Sequential edits to a nanobody against a DUF2007 domain-containing protein from Bacteroidota

The target was a DUF2007 domain-containing protein from Bacteroidota, and the binder was a nanobody, each numbered sequentially along its chain.

Target sequence: MAANDWQMVFSTGQAYQAYIIKDLLKDHEIEAVVIDKQDSFYVTVGEIEVYVEAENVIKAKHLIKKADF

Starting nanobody: QVQLVESGGGSVQAGGSLRLSCAASGRTSHILRMAWFRQAPGKERENVAVIRWRGGRTYYAESVKGRFTISRDNAKNTVYLQMNSLKPEDTAVYYCAAKAIPYDEDGSPRVSNYWGQGTQVTVSS

Modelled complex:
Amino acid sequence: MAANDWQMVFSTGQAYQAYIIKDLLKDHEIEAVVIDKQDSFYVTVGEIEVYVEAENVIKAKHLIKKADF
Amino acid sequence: QVQLVESGGGSVQAGGSLRLSCAASGRTSHILRMAWFRQAPGKERENVAVIRWRGGRTYYAESVKGRFTISRDNAKNTVYLQMNSLKPEDTAVYYCAAKAIPYDEDGSPRVSNYWGQGTQVTVSS
């Protein structure tokens, strides 16, 4: 399904946590993208978000949960 | 990689309404959120409204809350901006924007912003 390739698997108020999650997922061969509100003039929720491709969502969420975030 | 086309701009009297549309085409599967921005003469471009593609959560600039509504078509890659109770200070060029994660030729994901060409909205007294 082309319209929903990327899904959010983590959000946090602390940017360092998002990048730790990105590195964790990379170690398991899951590409992740961090969206940081601080580089934006958008009106947004005050969270930093981590996205993965839809095929990796279940595995990514499992890995994140095991890392106790 | 993503093309955005705005429509629906025009002139209206204060207190009136307009509905802008933005159709996204191309590699739209990687869109994370879409937004409307505006730029009045002599001013910096400002974010007006944002909609997250998944889940549909919306956000608004304080100056338009309660008057503007961003929405998307369930079946299409199209977003709308319903503008009610328009004021002369809403006069601006309105731009549709998308934040997406396309892949580079080497297969690496890259966060990218895409912009439409803009549509003029003029609100007269």
């Amino acid at each position: 399904m082309a319209a929903n390739d990327w899904q959010m698997v983590f959000s946090t108020g602390q940017a360092y946590q998002a990048y730790i999650i990105k590195d964790l997922l990379k170690d398991h061969e899951i590409e992740a993208v961090v969206i940081d509100k601080q580089d934006s003039f958008y009106v947004t929720v005050g969270e930093i978000e981590v996205y993965v491709e839809a095929e990796n969502v279940i595995k990514a969420k499992h890995l994140i949960k095991k890392a106790d975030f | 990689q993503v093309q955005l086309v705005e429509s629906g701009g025009g002139s209206v009297q204060a207190g009136g309404s307009l509905r802008l549309s933005c159709a996204a085409s191309g590699r739209t599967s990687h869109i994370l959120r879409m937004a409307w921005f505006r730029q009045a003469p002599g001013k910096e471009r400002e974010n007006v409204a944002v909609i997250r593609w998944r889940g549909g959560r919306t956000y608004y600039a304080e100056s338009v809350k309660g008057r503007f509504t961003i929405s998307r078509d369930n079946a299409k890659n199209t977003v709308y901006l319903q503008m009610n109770s328009l004021k002369p200070e809403d006069t601006a060029v309105y731009y549709c924007a998308a934040k997406a994660i396309p892949y580079d030729e080497d297969g690496s994901p890259r966060v990218s912003n895409y912009w439409g060409q803009g549509t003029q909205v003029t609100v007269s007294s």

The structures were computed, and so was every change in binding, which is a structure prediction model's own judgement of each variant's interface and not a measurement.

The first mutant carried V50E, R54V and N113R. In the starting design, the binder's Val50 lay lightly against target Tyr42 and Val43, Arg54 hydrogen-bonded to and packed against target Gln7, and Asn113 had no steady partner. The computed comparison of V50E, R54V and N113R with the running best was negative for binding, so the starting design stood. The model settled on no placement it trusted. One possible reason is that V50E set a charge beside a largely apolar patch.

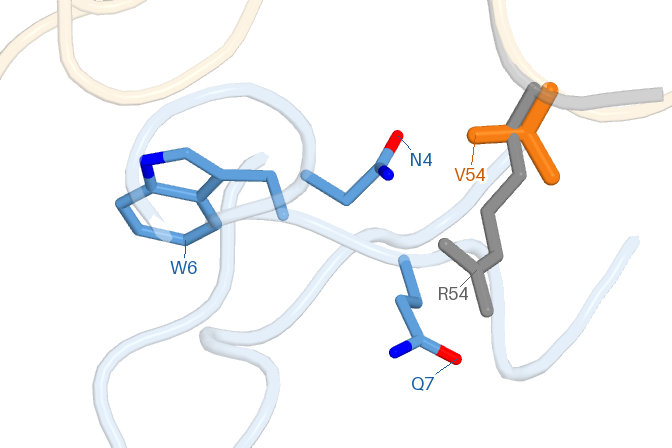
The binder edit R54V laid onto the earlier design's pose, with the old side chain gray, the new one orange and target residues Asn4, Trp6 and Gln7 blue. Throughout, dashed lines are the polar contacts of just the one model drawn; the text counts only contacts that most of the models share.

The next mutant combined I101V and E105Y, both in CDR3. Ile101 packed against target Trp6 and Val33, while Glu105 made no steady contact. Together, I101V and E105Y were expected to weaken binding, and neither was kept. The model gave no reliable pose, and the earlier contacts did not explain the loss.

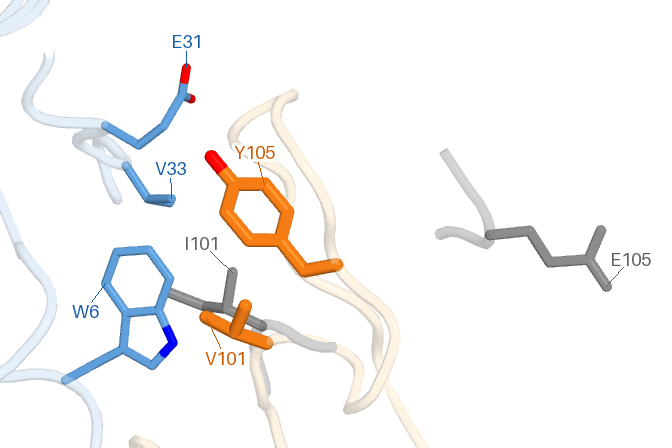
I101V and E105Y laid onto the earlier pose, with target Trp6, Glu31 and Val33.

S29D, Y59K and P109D were then tried together. Ser29 hydrogen-bonded to target Asp5, partly backbone to backbone; Tyr59 packed against target Thr44; and Pro109 lay against target Trp6, Glu31 and Val33. The trio, compared with the running best, was predicted to reduce affinity for the target, and it was dropped. No dependable pose emerged. P109D probably brought a negative charge close to Glu31, which is also negative.

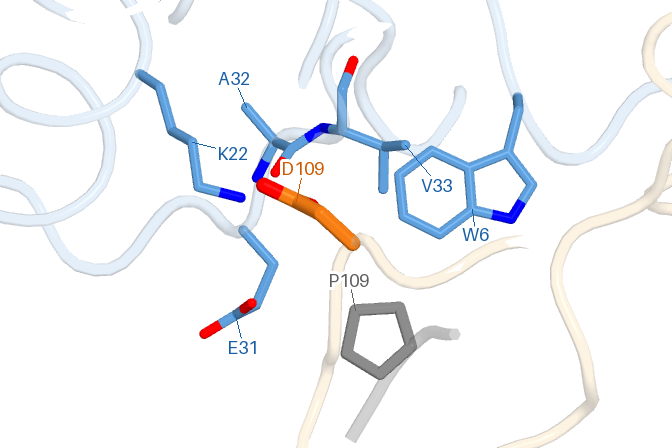
P109D laid onto the earlier pose, with target Trp6, Lys22, Glu31, Ala32 and Val33.

Another mutant joined R33M, I101V and Y103S. Arg33 formed a salt bridge with target Glu49, Ile101 packed on Trp6 and Val33, and Tyr103 packed on Trp6 and Glu53 while hydrogen-bonding to Glu53. Computed for R33M, I101V and Y103S: essentially unaltered binding to the target, so the running best was retained. Met33 now packed on Phe41, Val101 kept both of its neighbors, and Ser103 touched nothing steadily. Elsewhere, the binder's Phe37 packed on Ser40, Asn47 hydrogen-bonded to Thr44, and Val50 packed on Thr44. These gains may have offset the lost polar contacts.

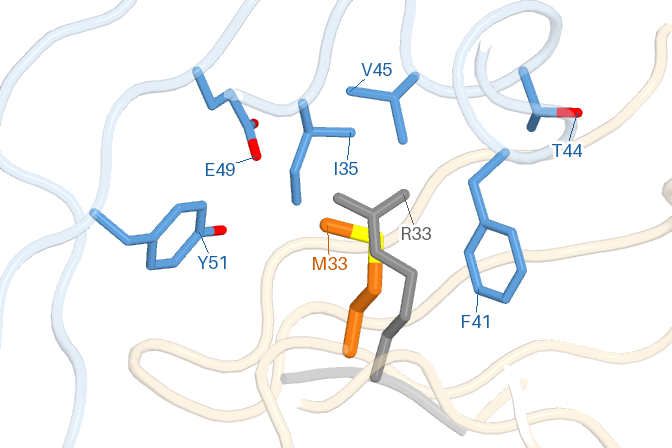
R33M, with target Ile35, Phe41, Thr44, Val45, Glu49 and Tyr51.

W53I, I101V and R110Y came next. Trp53 grazed target Asn4, Ile101 packed on Trp6 and Val33, and Arg110 had no steady contact. With these three edits, the binder's engagement with the target was predicted to be enhanced, and all three were carried forward. Ile53 packed on Met1, Val101 held Trp6 and Val33, and Val111 gained packing on Val33, while Tyr110 still lacked a steady partner. An apolar side chain near Met1 may have helped, but no edit was tested alone.

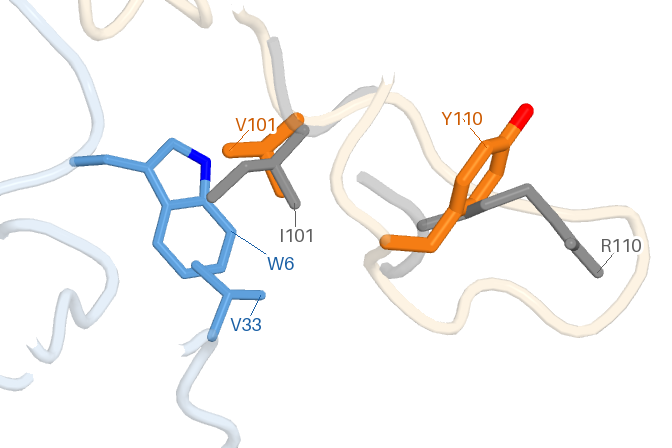
I101V and R110Y, with target Trp6 and Val33.

The new running best was then given V50F, Y59W and A98S. Its Val50 packed on target Phe41 and Val43, Tyr59 packed on Val43, and Ala98 only brushed Phe41. The computed comparison of V50F, Y59W and A98S with the running best was negative for binding, and the set was discarded. The model produced no trustworthy pose. The added bulk of Phe50 may have been too much for a spot that valine already filled.

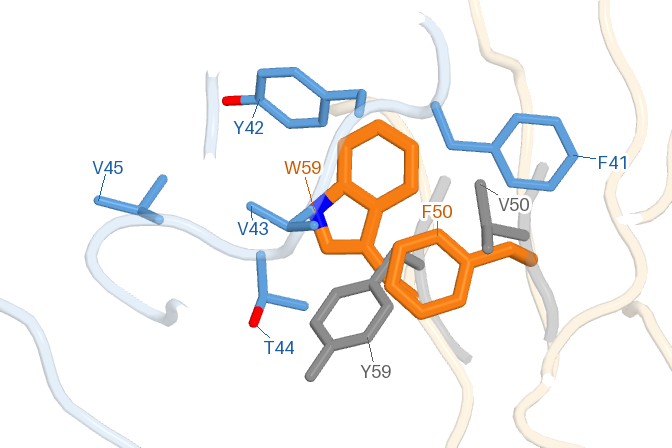
V50F and Y59W, with target Phe41, Tyr42, Val43, Thr44 and Val45.

A mutant with G55D and Y59N followed. Gly55 had no steady contact, and Tyr59 packed on target Val43. G55D and Y59N together were expected to weaken binding severely, and the running best was unchanged. No firm pose was found, and the contacts did not account for so large a fall.

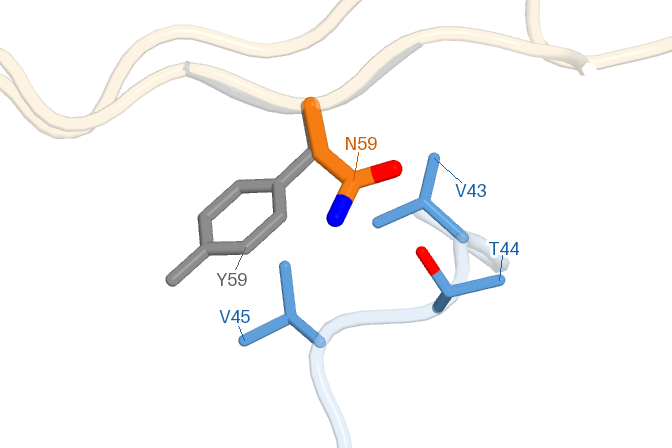
Y59N laid onto the earlier pose, with target Val43, Thr44 and Val45.

S29Y, A35K and Y59R were next. Ser29 hydrogen-bonded to target Asp5, Ala35 packed on Phe41, and Tyr59 packed on Val43. The three edits, compared with the running best, were predicted to reduce affinity for the target by a wide margin, and they were set aside. The pose was again unreliable. A35K likely forced a long, charged side chain against aromatic Phe41.

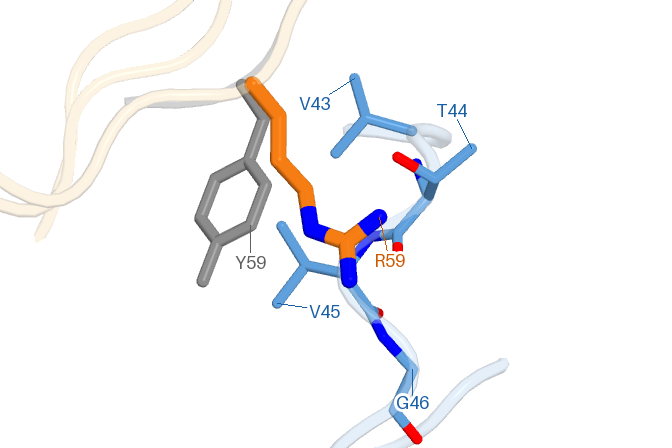
Y59R laid onto the earlier pose, with target Val43, Thr44, Val45 and Gly46.

The following mutant paired R54V with Y59N. Arg54 hydrogen-bonded to and packed on target Gln7, and Tyr59 packed on Val43. Computed for R54V and Y59N: nearly unaltered binding to the target, and the running best was left in place. The binder adopted a different pose, with Val54 packed on Ile35 and Asn59 just reaching Asp39. Because the pose moved, the contacts could not be compared one for one.

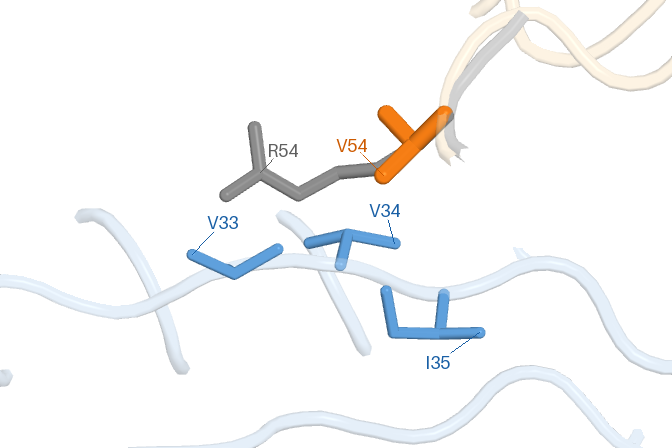
R54V, with the old binder laid onto the new pose and target Val33, Val34 and Ile35 drawn.

A97V, V101P and Y103W were combined next. Ala97 packed on target Phe41, Val101 on Trp6 and Val33, and Tyr103 on Trp6, with a hydrogen bond to Glu53. With these edits, the binder's engagement with the target was predicted to be badly impaired, and none was adopted. The model offered no pose it could support. A97V and Y103W both added bulk at occupied contacts, which may have contributed.

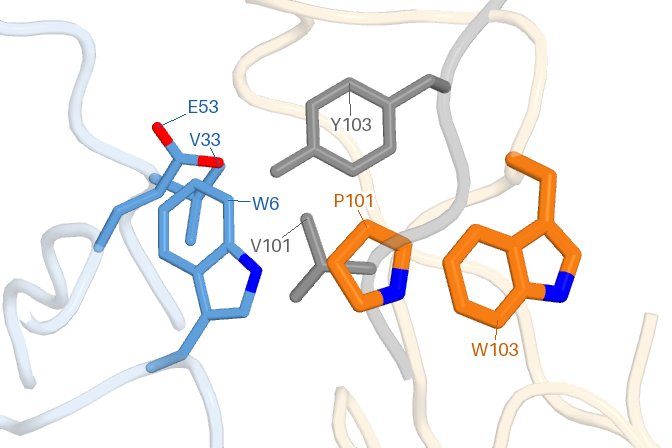
V101P and Y103W laid onto the earlier pose, with target Trp6, Val33 and Glu53.

Y59E, V101W and N113S formed another mutant. Tyr59 packed on target Val43, Val101 on Trp6 and Val33, and Asn113 on Phe41. The computed comparison of Y59E, V101W and N113S with the running best was strongly negative for binding, so the earlier residues remained. No confident placement resulted. Tryptophan was probably too large for the place valine held at 101.

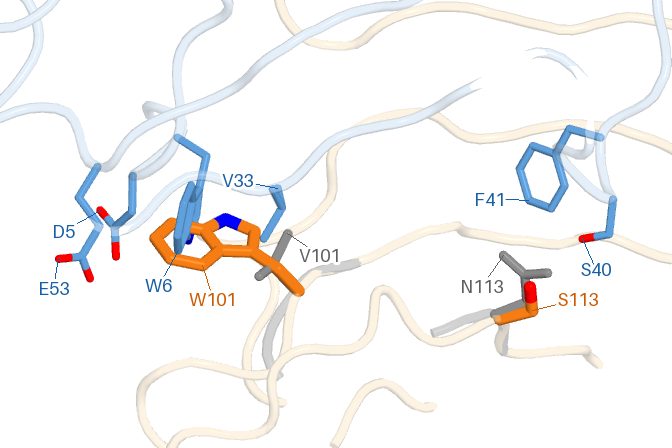
V101W and N113S laid onto the earlier pose, with target Asp5, Trp6, Val33, Ser40, Phe41 and Glu53.

Then came L32F, R52H and R54L. Leu32 packed on target Trp6, Ile35 and Tyr51, Arg52 formed a salt bridge with Glu49, and Arg54 hydrogen-bonded to and packed on Gln7. The trio was expected to weaken binding greatly, and it was rejected. The pose was not credible. Histidine, less reliably charged than arginine, may have served Glu49 poorly.

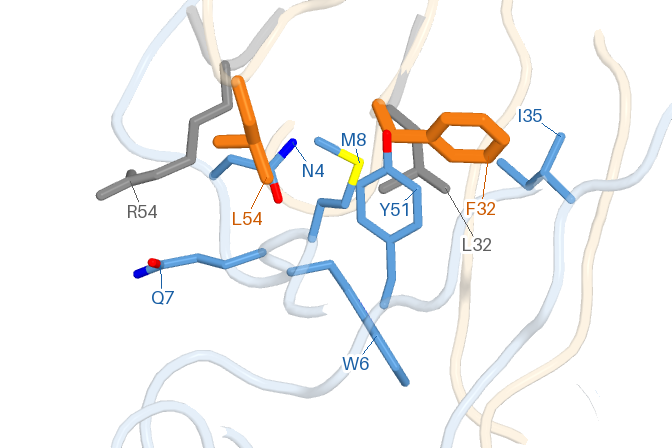
L32F and R54L laid onto the earlier pose, with target Asn4, Trp6, Gln7, Met8, Ile35 and Tyr51.

R33Y was paired with Y59N. Arg33 formed a salt bridge with target Glu49, and Tyr59 packed on Val43. The pair, compared with the running best, was predicted to preserve affinity for the target, give or take little, and was not carried forward. Tyr33 packed on Tyr42 and hydrogen-bonded to Glu49, while Asn59 still packed on Val43. Lys99 gained packing on Tyr42, Tyr103 a hydrogen bond to Trp6, and Val111 packing on Ile35; Leu32 lost Trp6, and Arg52 lost its salt bridge with Glu49. Tyrosine's polarity may have partly made up for the missing charge at 33.

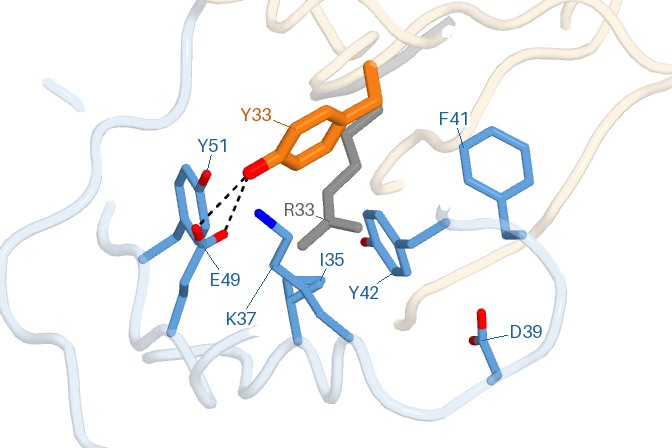
R33Y, with target Ile35, Lys37, Asp39, Phe41, Tyr42, Glu49 and Tyr51.

A97W, Y103F and V111S were tested together. Ala97 packed on target Phe41, Tyr103 packed on Trp6 and hydrogen-bonded to Glu53, and Val111 packed on Val33. Computed for A97W, Y103F and V111S: much weaker binding to the target, and the running best persisted. The model could not place the binder with confidence. A97W probably crowded the contact with Phe41.

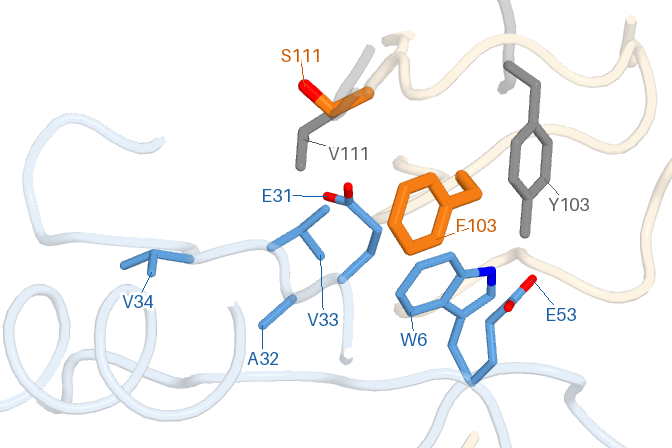
Y103F and V111S laid onto the earlier pose, with target Trp6, Glu31, Ala32, Val33, Val34 and Glu53.

The next mutant held G55D and N113D. Gly55 had no steady contact, and Asn113 packed on target Phe41. With both edits, the binder's engagement with the target was predicted to be enhanced, and both entered the running best. Asp55 still touched nothing steadily, and Asp113 kept Phe41. His30 gained a hydrogen bond to Trp6, and Arg33 gained one to the backbone of Phe41 plus packing on Val43; Asn47 lost Val43, and Arg54 lost Gln7. The edited residues' own contacts did not explain the gain.

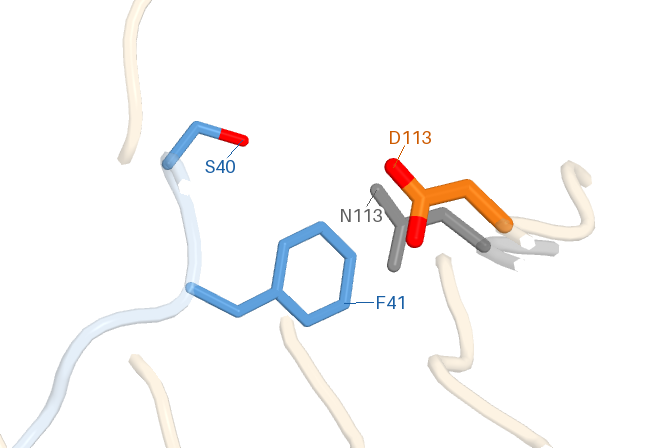
N113D, with target Ser40 and Phe41.

L32V, Y103K and Y110F were introduced next. Leu32 packed on target Ile35 and Tyr51, Tyr103 packed on Trp6 and hydrogen-bonded to Glu53, and Tyr110 skimmed Val33. The computed comparison of L32V, Y103K and Y110F with the running best was heavily negative for binding, and all were left out. No reliable pose appeared. Valine, smaller than leucine, may have filled the apolar contact at 32 less well.

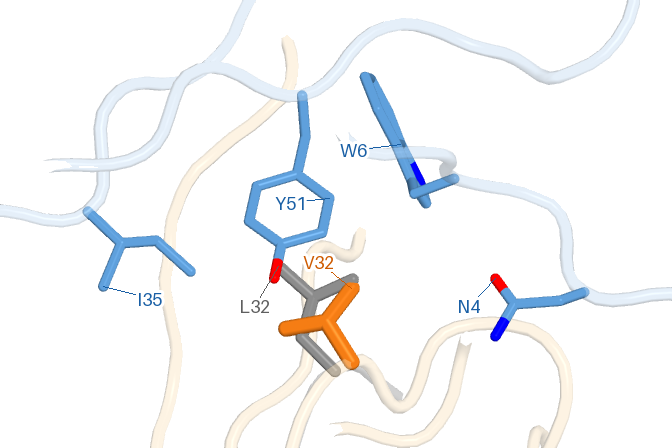
L32V, with target Asn4, Trp6, Ile35 and Tyr51.

Another mutant carried R33K, R52Y and P109E. Arg33 packed on target Ile35, Phe41 and Val43, hydrogen-bonded to the backbone of Phe41 and formed a salt bridge with Glu49; Arg52 also formed a salt bridge with Glu49; Pro109 packed on Trp6, Glu31 and Val33. The three edits were expected to weaken binding drastically, and the running best was kept. The pose was untrustworthy. As with P109D, an acid at 109 would likely have been repelled by Glu31.

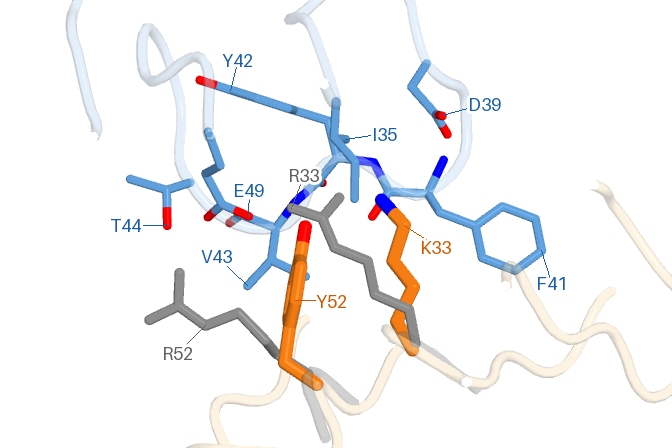
R33K and R52Y laid onto the earlier pose, with target Ile35, Asp39, Phe41, Tyr42, Val43, Thr44 and Glu49.

R33Y, R54V and Y59N were then brought together. Arg33 had the contacts just described, Arg54 packed on target Met8, and Tyr59 had no steady partner. The trio, compared with the running best, was predicted to enhance affinity for the target, and it was carried forward. Tyr33 packed on Phe41 and Val45 and hydrogen-bonded to Glu49, Val54 packed on Tyr51, and Asn59 packed on Thr44 and hydrogen-bonded to its backbone. Arg52 gained packing on Met8, while Asn47 lost a hydrogen bond to the backbone of Ser40. The new apolar and polar contacts may together have outweighed the lost charge at 33.

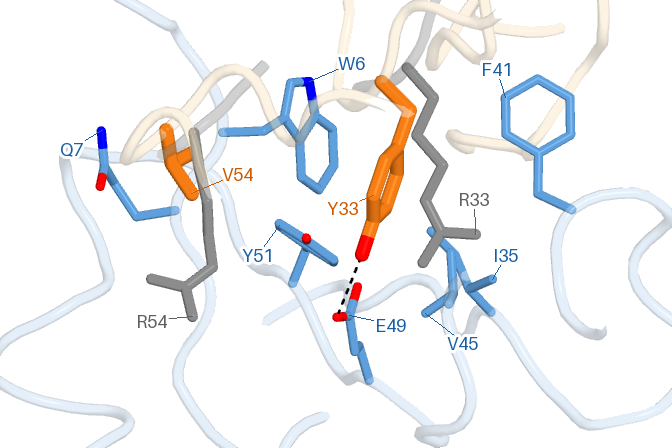
R33Y and R54V, with target Trp6, Gln7, Ile35, Phe41, Val45, Glu49 and Tyr51.

That mutant was the best overall, and its binding was predicted to be far better than that of the starting design. It combined R33Y, W53I, R54V, G55D, Y59N, I101V, R110Y and N113D.

Best design: QVQLVESGGGSVQAGGSLRLSCAASGRTSHILYMAWFRQAPGKERENVAVIRIVDGRTNYAESVKGRFTISRDNAKNTVYLQMNSLKPEDTAVYYCAAKAVPYDEDGSPYVSDYWGQGTQVTVSS

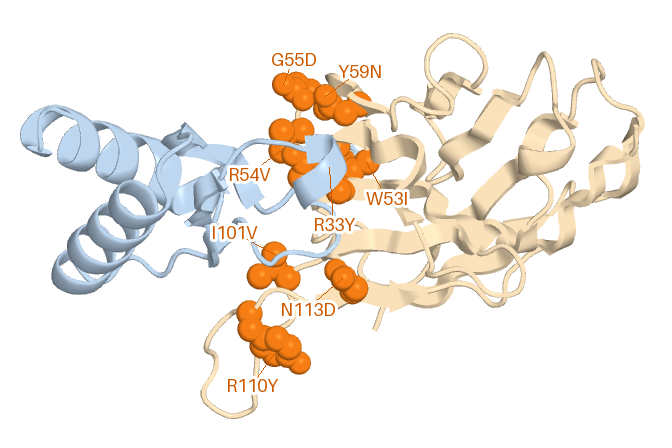
The whole complex, with the target pale blue, the binder pale orange and the side chains that differ from the start shown as orange spheres.

For this target, the predictions favored a binder that meets an apolar and aromatic surface while answering its acidic residues. Leu32 suited Trp6, Ile35 and Tyr51, and both replacements there, larger and smaller, fell in losing groups. Small Ala35 and Ala97 sat against Phe41; bulk or charge was best avoided there. Arg52 paired with Glu49, and both sets that replaced it failed badly. At 33, tyrosine could pack and still hydrogen-bond to Glu49. Valine at 101 kept Trp6 and Val33, whereas proline and tryptophan appeared only in failures. Pro109 was best left alone, since both acids tried beside Glu31 were in losing sets.

Other positions depended on context. Val54 and Asn59 each appeared in losing, neutral and winning combinations, so their value seemed to rest on their partners; lysine, arginine, glutamate and tryptophan at 59 appeared only in losing ones. Tyr103 reached Trp6 and Glu53, yet a set containing Y103S was neutral, so its importance remained uncertain. Asp113 was favored alongside G55D despite lying near the like-charged Asp39. Because the edits were always made in groups, these lessons are patterns in the predictions, not proven effects of single residues.